# Editing a nanobody against a DUF3572 domain-containing protein

The target is a DUF3572 domain-containing protein from Alphaproteobacteria.

Target sequence: MPPAESNPANLRGGHSENRTVTALNALVWTLEDPARAKRLLDLTGLTPDALRAGAGDAHVLGALLDFLAAHEPDLIACAEAIGVSPGDLIRVRDALTSGGHEG

Starting nanobody, numbered sequentially rather than by an antibody scheme: QVQLQESGGGLVQAGGSLRLSCAASGFTSSIKMWGWYRQAPGKEREFVAAILLDGIIVYADSVKGRFTISRDNAKNTVYLQMNSLKPEDTAVYYCAAGTLVRSRILHYWGQGTQVTVSS

All structures and binding effects here are inferred by computation, not measured.

## Leu52Trp

What happens when the binder's Leu52, in CDR2, becomes tryptophan?

Result: Predicted binding is far weaker, and the starting design remains the running best. Leu52 rests against target Val28, whereas the tryptophan candidate cannot be placed reliably on the target. The double ring may be too large for this spot.

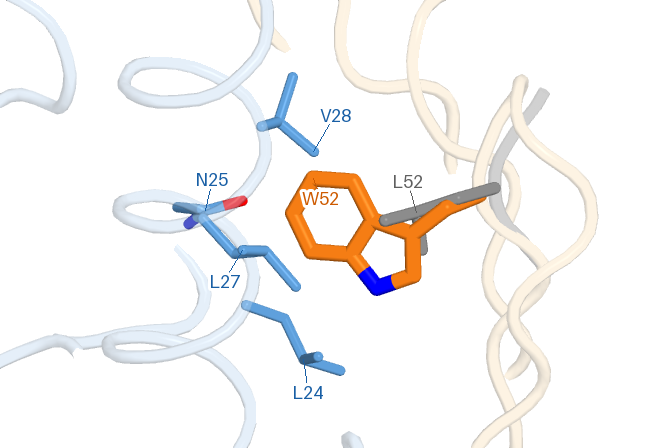
Leu52Trp overlaid on the earlier pose, with the old side chain gray, the new one orange and target Leu24, Asn25, Leu27 and Val28 blue. Each close-up shows one of several predicted models, with close polar atoms joined by dashes; a bond that most other predictions lack is treated as absent in the text.

## Ile56Leu

Does swapping the binder's Ile56, also in CDR2, for its isomer leucine matter?

Result: Computed binding is about the same, so Ile56 stays. Leucine keeps the contact with target Arg52 and adds target Ala55. The pose also shifts, bringing binder Leu52 against target Leu24, and binder Leu53 against target Val28 and Leu31. The extra contacts bring no clear advantage.

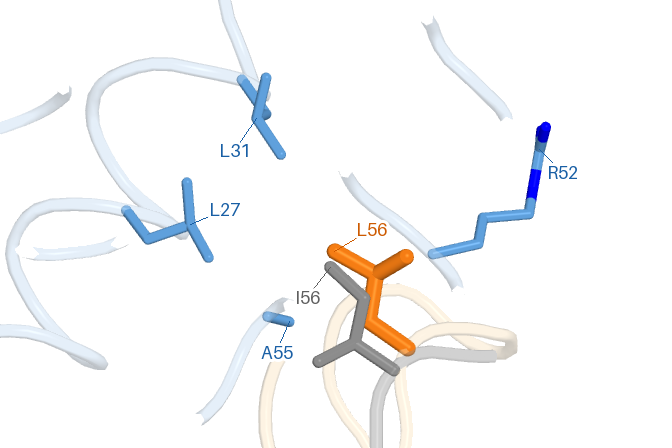
Ile56Leu beside target Leu27, Leu31, Arg52 and Ala55.

## Ile105Leu

How does the same swap fare at the binder's Ile105, in CDR3?

Result: Predicted binding is stronger, and this candidate becomes the running best. Isoleucine touches target Asn25, Val28, Trp29 and Ile82. Leucine retains only Asn25 and Ile82, along with the backbone-to-backbone hydrogen bond to target Ala81. The contacts do not explain the gain, though moving the side chain's branch away from the backbone may ease the fit.

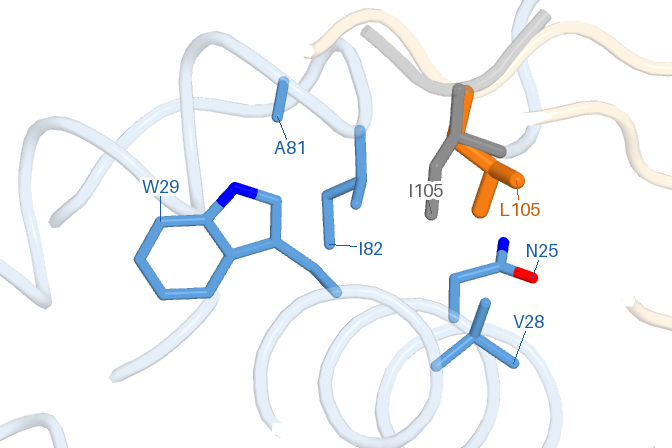
Ile105Leu among target Asn25, Val28, Trp29, Ala81 and Ile82.

## His107Glu

What does a negatively charged glutamate do in place of the binder's His107, in CDR3?

Result: Computed binding goes down sharply, and the edit is dropped. Histidine lies against target Pro8, but with glutamate no dependable pose emerges. A flexible, charged side chain is plausibly a poor substitute for a ring beside proline.

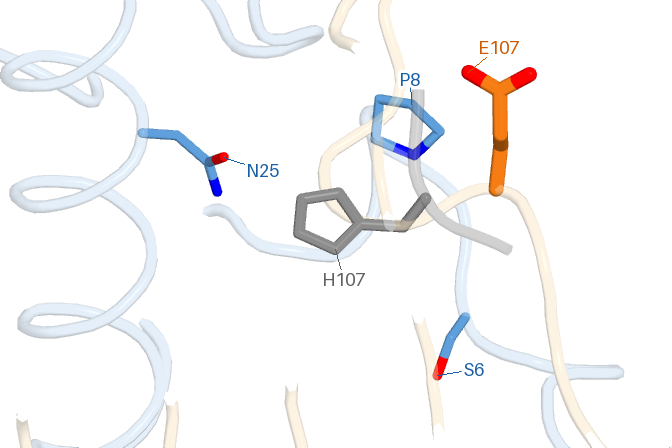
His107Glu near target Ser6, Pro8 and Asn25.

## Arg104Asn

What if the binder's Arg104, in CDR3, becomes a shorter, neutral asparagine?

Result: Predicted binding is weaker, so arginine stays. Both side chains only graze target Glu80 and Ala81, leaving no obvious cause in the contacts. Losing a positive charge near the acidic Glu80 is one possibility.

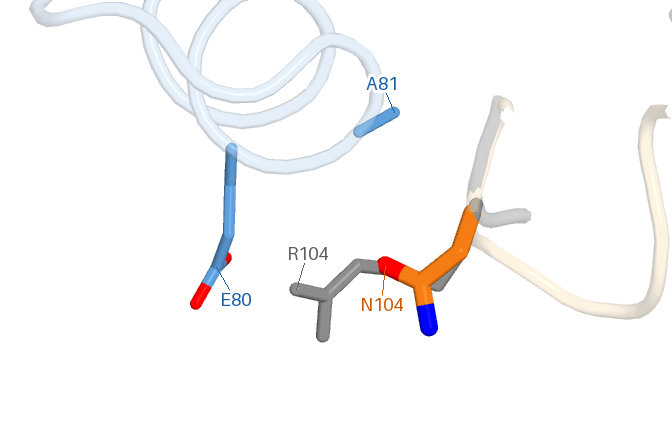
Arg104Asn next to target Glu80 and Ala81.

## Leu105Asn

How does the binder respond when Leu105 becomes asparagine, similar in size but polar?

Result: The candidate's predicted binding is far weaker, and Leu105 is retained. Leucine sits against target Asn25 and Ile82 while its backbone bonds to target Ala81. The asparagine version has no trustworthy pose to compare, but the loss suggests that this site favors a hydrophobic side chain.

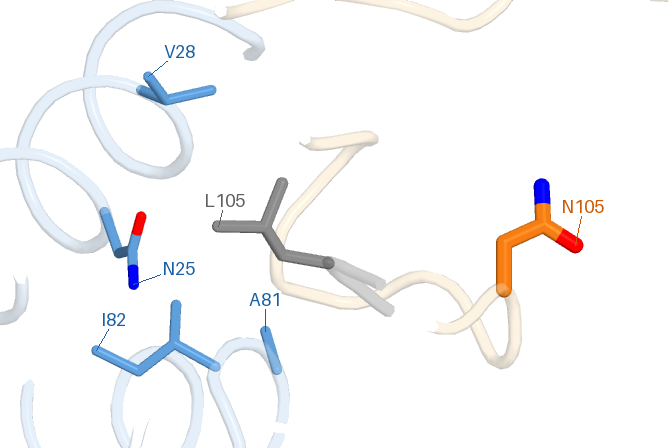
Leu105Asn overlaid on the earlier pose, with target Asn25, Val28, Ala81 and Ile82.

## Met33Lys + Arg104Lys

What comes of putting lysine at both Met33 in the binder's CDR1 and Arg104 in its CDR3?

Result: Computed binding goes down steeply, and neither edit is kept. Beforehand, Met33 contacts target Val28, and Arg104 skims target Glu80 and Ala81. Afterward, the binder's placement is uncertain. A new charge beside a nonpolar valine looks more disruptive than exchanging one positive residue for another, but this candidate cannot separate the two effects.

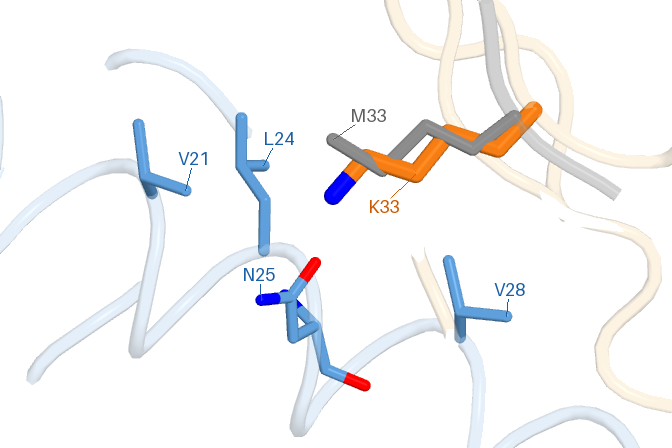
Met33Lys overlaid on the earlier pose, with target Val21, Leu24, Asn25 and Val28.

## His107Thr

How does a small, uncharged threonine compare with the binder's His107?

Result: Predicted binding is weaker, leaving the running best unchanged. Threonine gives up histidine's packing against target Pro8 and only brushes target Ser6 and Asn7. Binder Arg104 gains a salt bridge to target Glu80, evidently without making up the difference. As with glutamate, losing the histidine's fit against proline may be the cost.

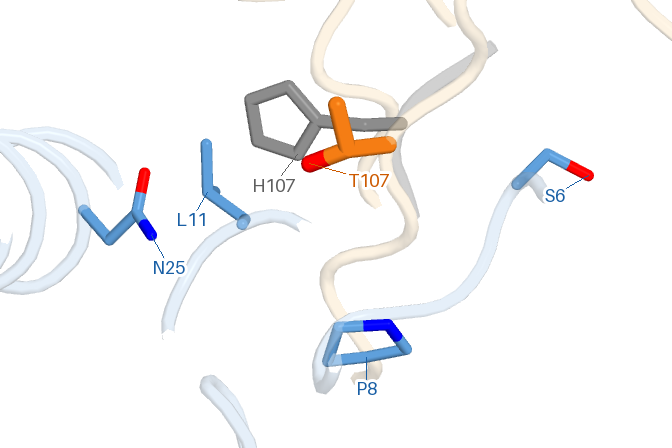
His107Thr with target Ser6, Pro8, Leu11 and Asn25.

## Leu100Phe

What happens when the binder's Leu100, in CDR3, becomes an aromatic phenylalanine?

Result: Computed binding goes up, and Phe100 joins Leu105 in the running best. Leucine reaches only target Glu32, while phenylalanine also covers target Val28 and Trp29. Elsewhere, binder His107 gains a hydrogen bond to target Asn25. The broad ring probably helps by burying more of the nonpolar face of this target helix.

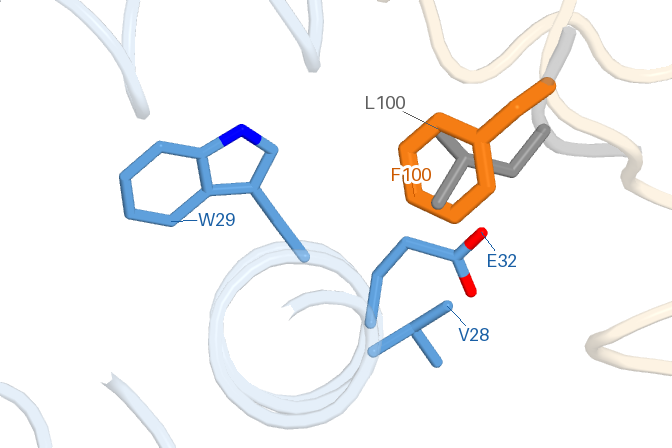
Leu100Phe beside target Val28, Trp29 and Glu32.

## Leu53Ile + Asp54Phe

What is the effect of changing two neighbors in the binder's CDR2, Leu53 to isoleucine and Asp54 to phenylalanine?

Result: Predicted binding is stronger, and both edits are carried forward. Leu53 has no consistent target contact, and Asp54 makes a backbone hydrogen bond with target Arg52. Their replacements both settle against target Leu31. Binder Lys32 also gains packing against target Glu32, while binder Leu106 loses touch with target Glu5. A hydrophobic patch around target Leu31 may explain the gain, though neither edit can be credited alone.

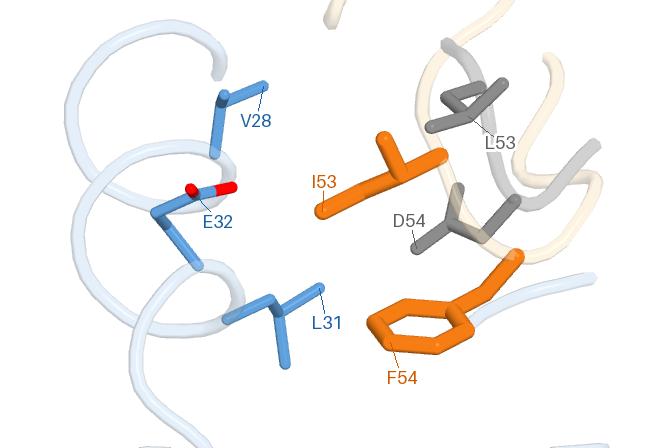
Leu53Ile + Asp54Phe with target Val28, Leu31 and Glu32.

## Phe100Tyr

Does adding a hydroxyl to the binder's Phe100, making it tyrosine, change anything?

Result: Computed binding holds roughly steady, and Phe100 stays. Tyrosine still meets target Trp29 and Glu32 but loses target Val28. Either aromatic ring seems to serve, with no apparent benefit from the hydroxyl.

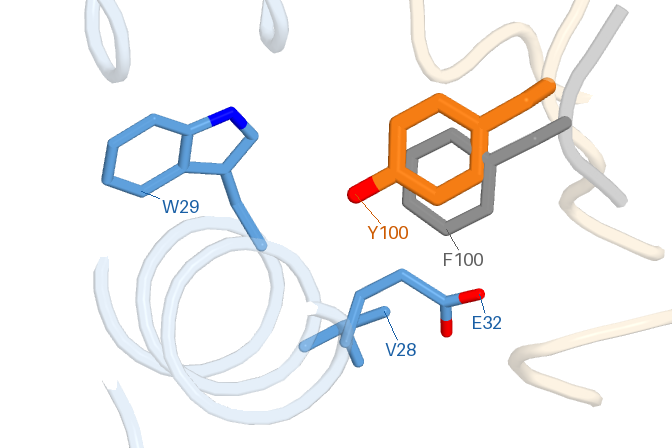
Phe100Tyr near target Val28, Trp29 and Glu32.

## Met33His

What if histidine replaces the binder's Met33?

Result: Predicted binding is weaker, so methionine remains. Both residues contact target Val28, so the contacts alone do not account for the drop. A flexible, nonpolar chain may suit valine better than a rigid, polar ring, a reading that also fits the earlier candidate with lysine here.

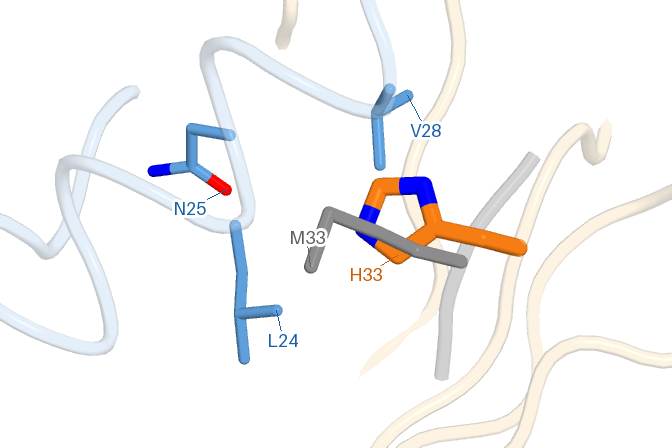
Met33His beside target Leu24, Asn25 and Val28.

## Leu105Phe

How does a larger hydrophobic residue, phenylalanine, fare at the binder's Leu105?

Result: Predicted binding is essentially unchanged, and the running best keeps leucine. Phenylalanine preserves the contacts with target Asn25 and Ile82 and the backbone bond to target Ala81, and it adds target Val28. Binder Glu46 also no longer sits near the like-charged target Glu17. The position appears to tolerate a ring without profiting from it.

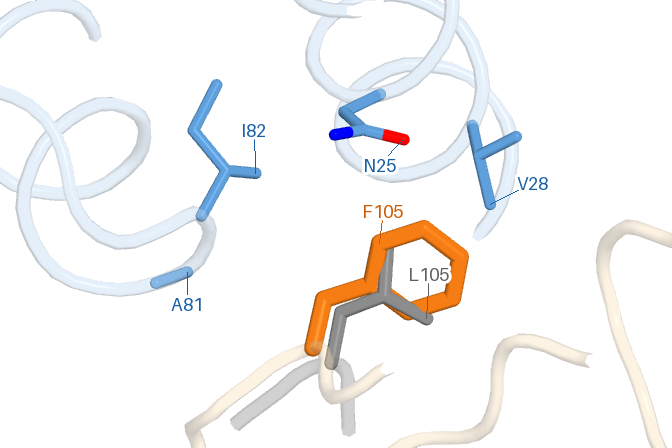
Leu105Phe among target Asn25, Val28, Ala81 and Ile82.

## Lys32Ser + Arg104Gly

What follows when the binder sheds two positive charges, with Lys32 in CDR1 becoming serine and Arg104 becoming glycine?

Result: Computed binding goes down, and both edits are discarded. Lysine's packing and salt bridge with target Glu32 give way to a hydrogen bond from serine. Arginine rests against target Ala81, which glycine scarcely reaches. Binder Ile53 gains contacts with target Val28 and Glu32, and binder Glu46 is no longer close to target Glu17. The lost salt bridge, a more flexible CDR3 or both could be responsible.

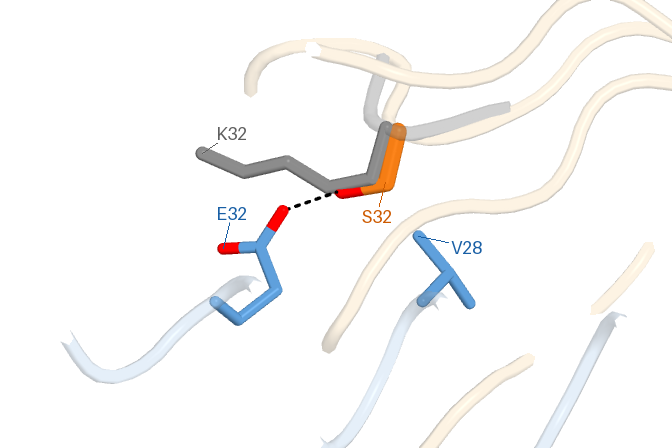
Lys32Ser with target Val28 and Glu32.

## Leu52Phe

How does phenylalanine, smaller than tryptophan, do at the binder's Leu52?

Result: Predicted binding is much weaker, and Leu52 stays. Leucine nestles against target Leu27 and Val28, whereas phenylalanine meets target Val21 and Leu24 instead. Other contacts rearrange too: binder Met33 loses target Val28, and binder Lys32 packs against target Val28 in place of target Glu32. Together with the tryptophan candidate, this suggests that aromatic bulk does not fit leucine's niche.

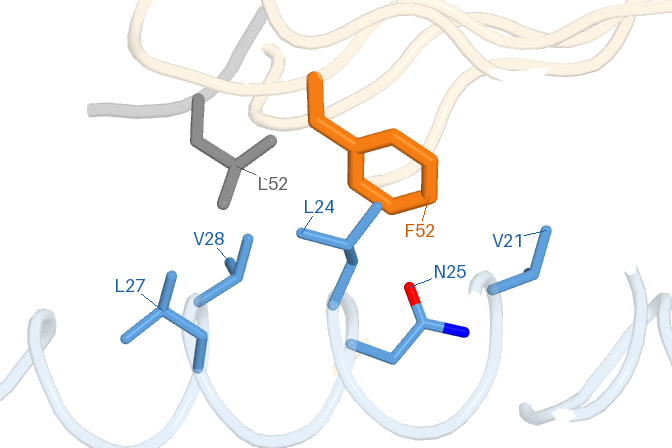
Leu52Phe among target Val21, Leu24, Asn25, Leu27 and Val28.

## Leu105Tyr + His107Phe

What happens when the binder's CDR3 takes tyrosine at Leu105 and phenylalanine at His107?

Result: Computed binding goes down by a wide margin, and neither edit is adopted. Tyrosine keeps leucine's contacts, adds target Val28 and hydrogen-bonds to target Asn25. Phenylalanine loses histidine's hydrogen bond to that asparagine and makes only glancing contact with target Pro8, Ala9 and Asn25. Since position 105 tolerates a ring and the other His107 replacements also lower predicted binding, His107Phe is the likelier cause, but neither edit is tested alone.

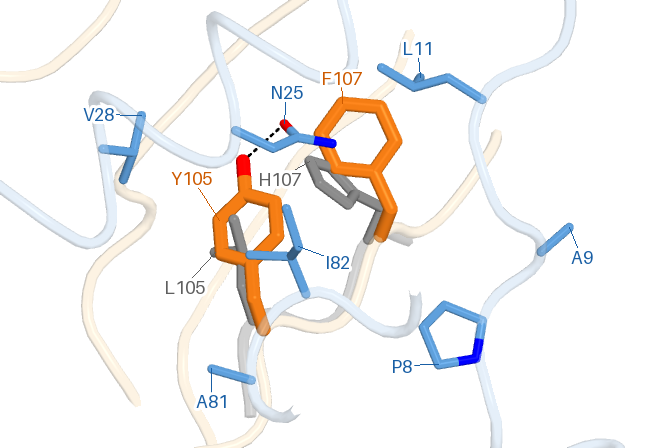
Leu105Tyr + His107Phe with target Pro8, Ala9, Asn25, Val28, Ala81 and Ile82.

## The final design and what this target wants

The overall best carries Leu53Ile + Asp54Phe + Leu100Phe + Ile105Leu. Its predicted binding is far stronger than the starting design's, and its interface is modelled with confidence.

Final sequence: QVQLQESGGGLVQAGGSLRLSCAASGFTSSIKMWGWYRQAPGKEREFVAAILIFGIIVYADSVKGRFTISRDNAKNTVYLQMNSLKPEDTAVYYCAAGTFVRSRLLHYWGQGTQVTVSS

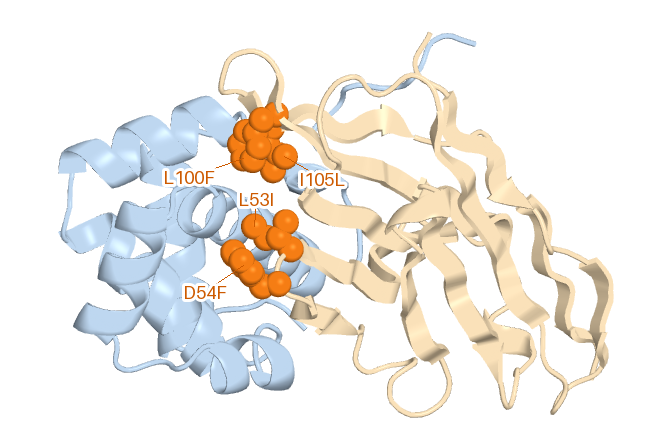
The final complex, with the target pale blue, the binder pale orange and the side chains that differ from the start as orange spheres.

The predictions favor hydrophobic coverage of the target's helical surface from Leu24 to Glu32. On the binder, that means an aromatic ring at position 100 against target Trp29, methionine at 33 and leucine at 52 against target Val28, and the Ile53 and Phe54 pair against target Leu31. Binder position 56 accepts isoleucine or leucine. Position 105 does best with leucine or phenylalanine beside target Ile82, its backbone bonded to target Ala81.

Among the binder's polar residues, the predictions favor keeping His107, which both packs against target Pro8 and hydrogen-bonds to target Asn25. They also favor Arg104 near target Glu80 and Ala81, and possibly Lys32 for its salt bridge to target Glu32, although that lysine is never edited alone.

The changes to avoid in the binder are aromatic bulk at 52, polar or charged residues at 33, a small polar residue at 105 and replacement of His107. Extra contacts alone are a poor guide, as several candidates add them with no gain in predicted binding.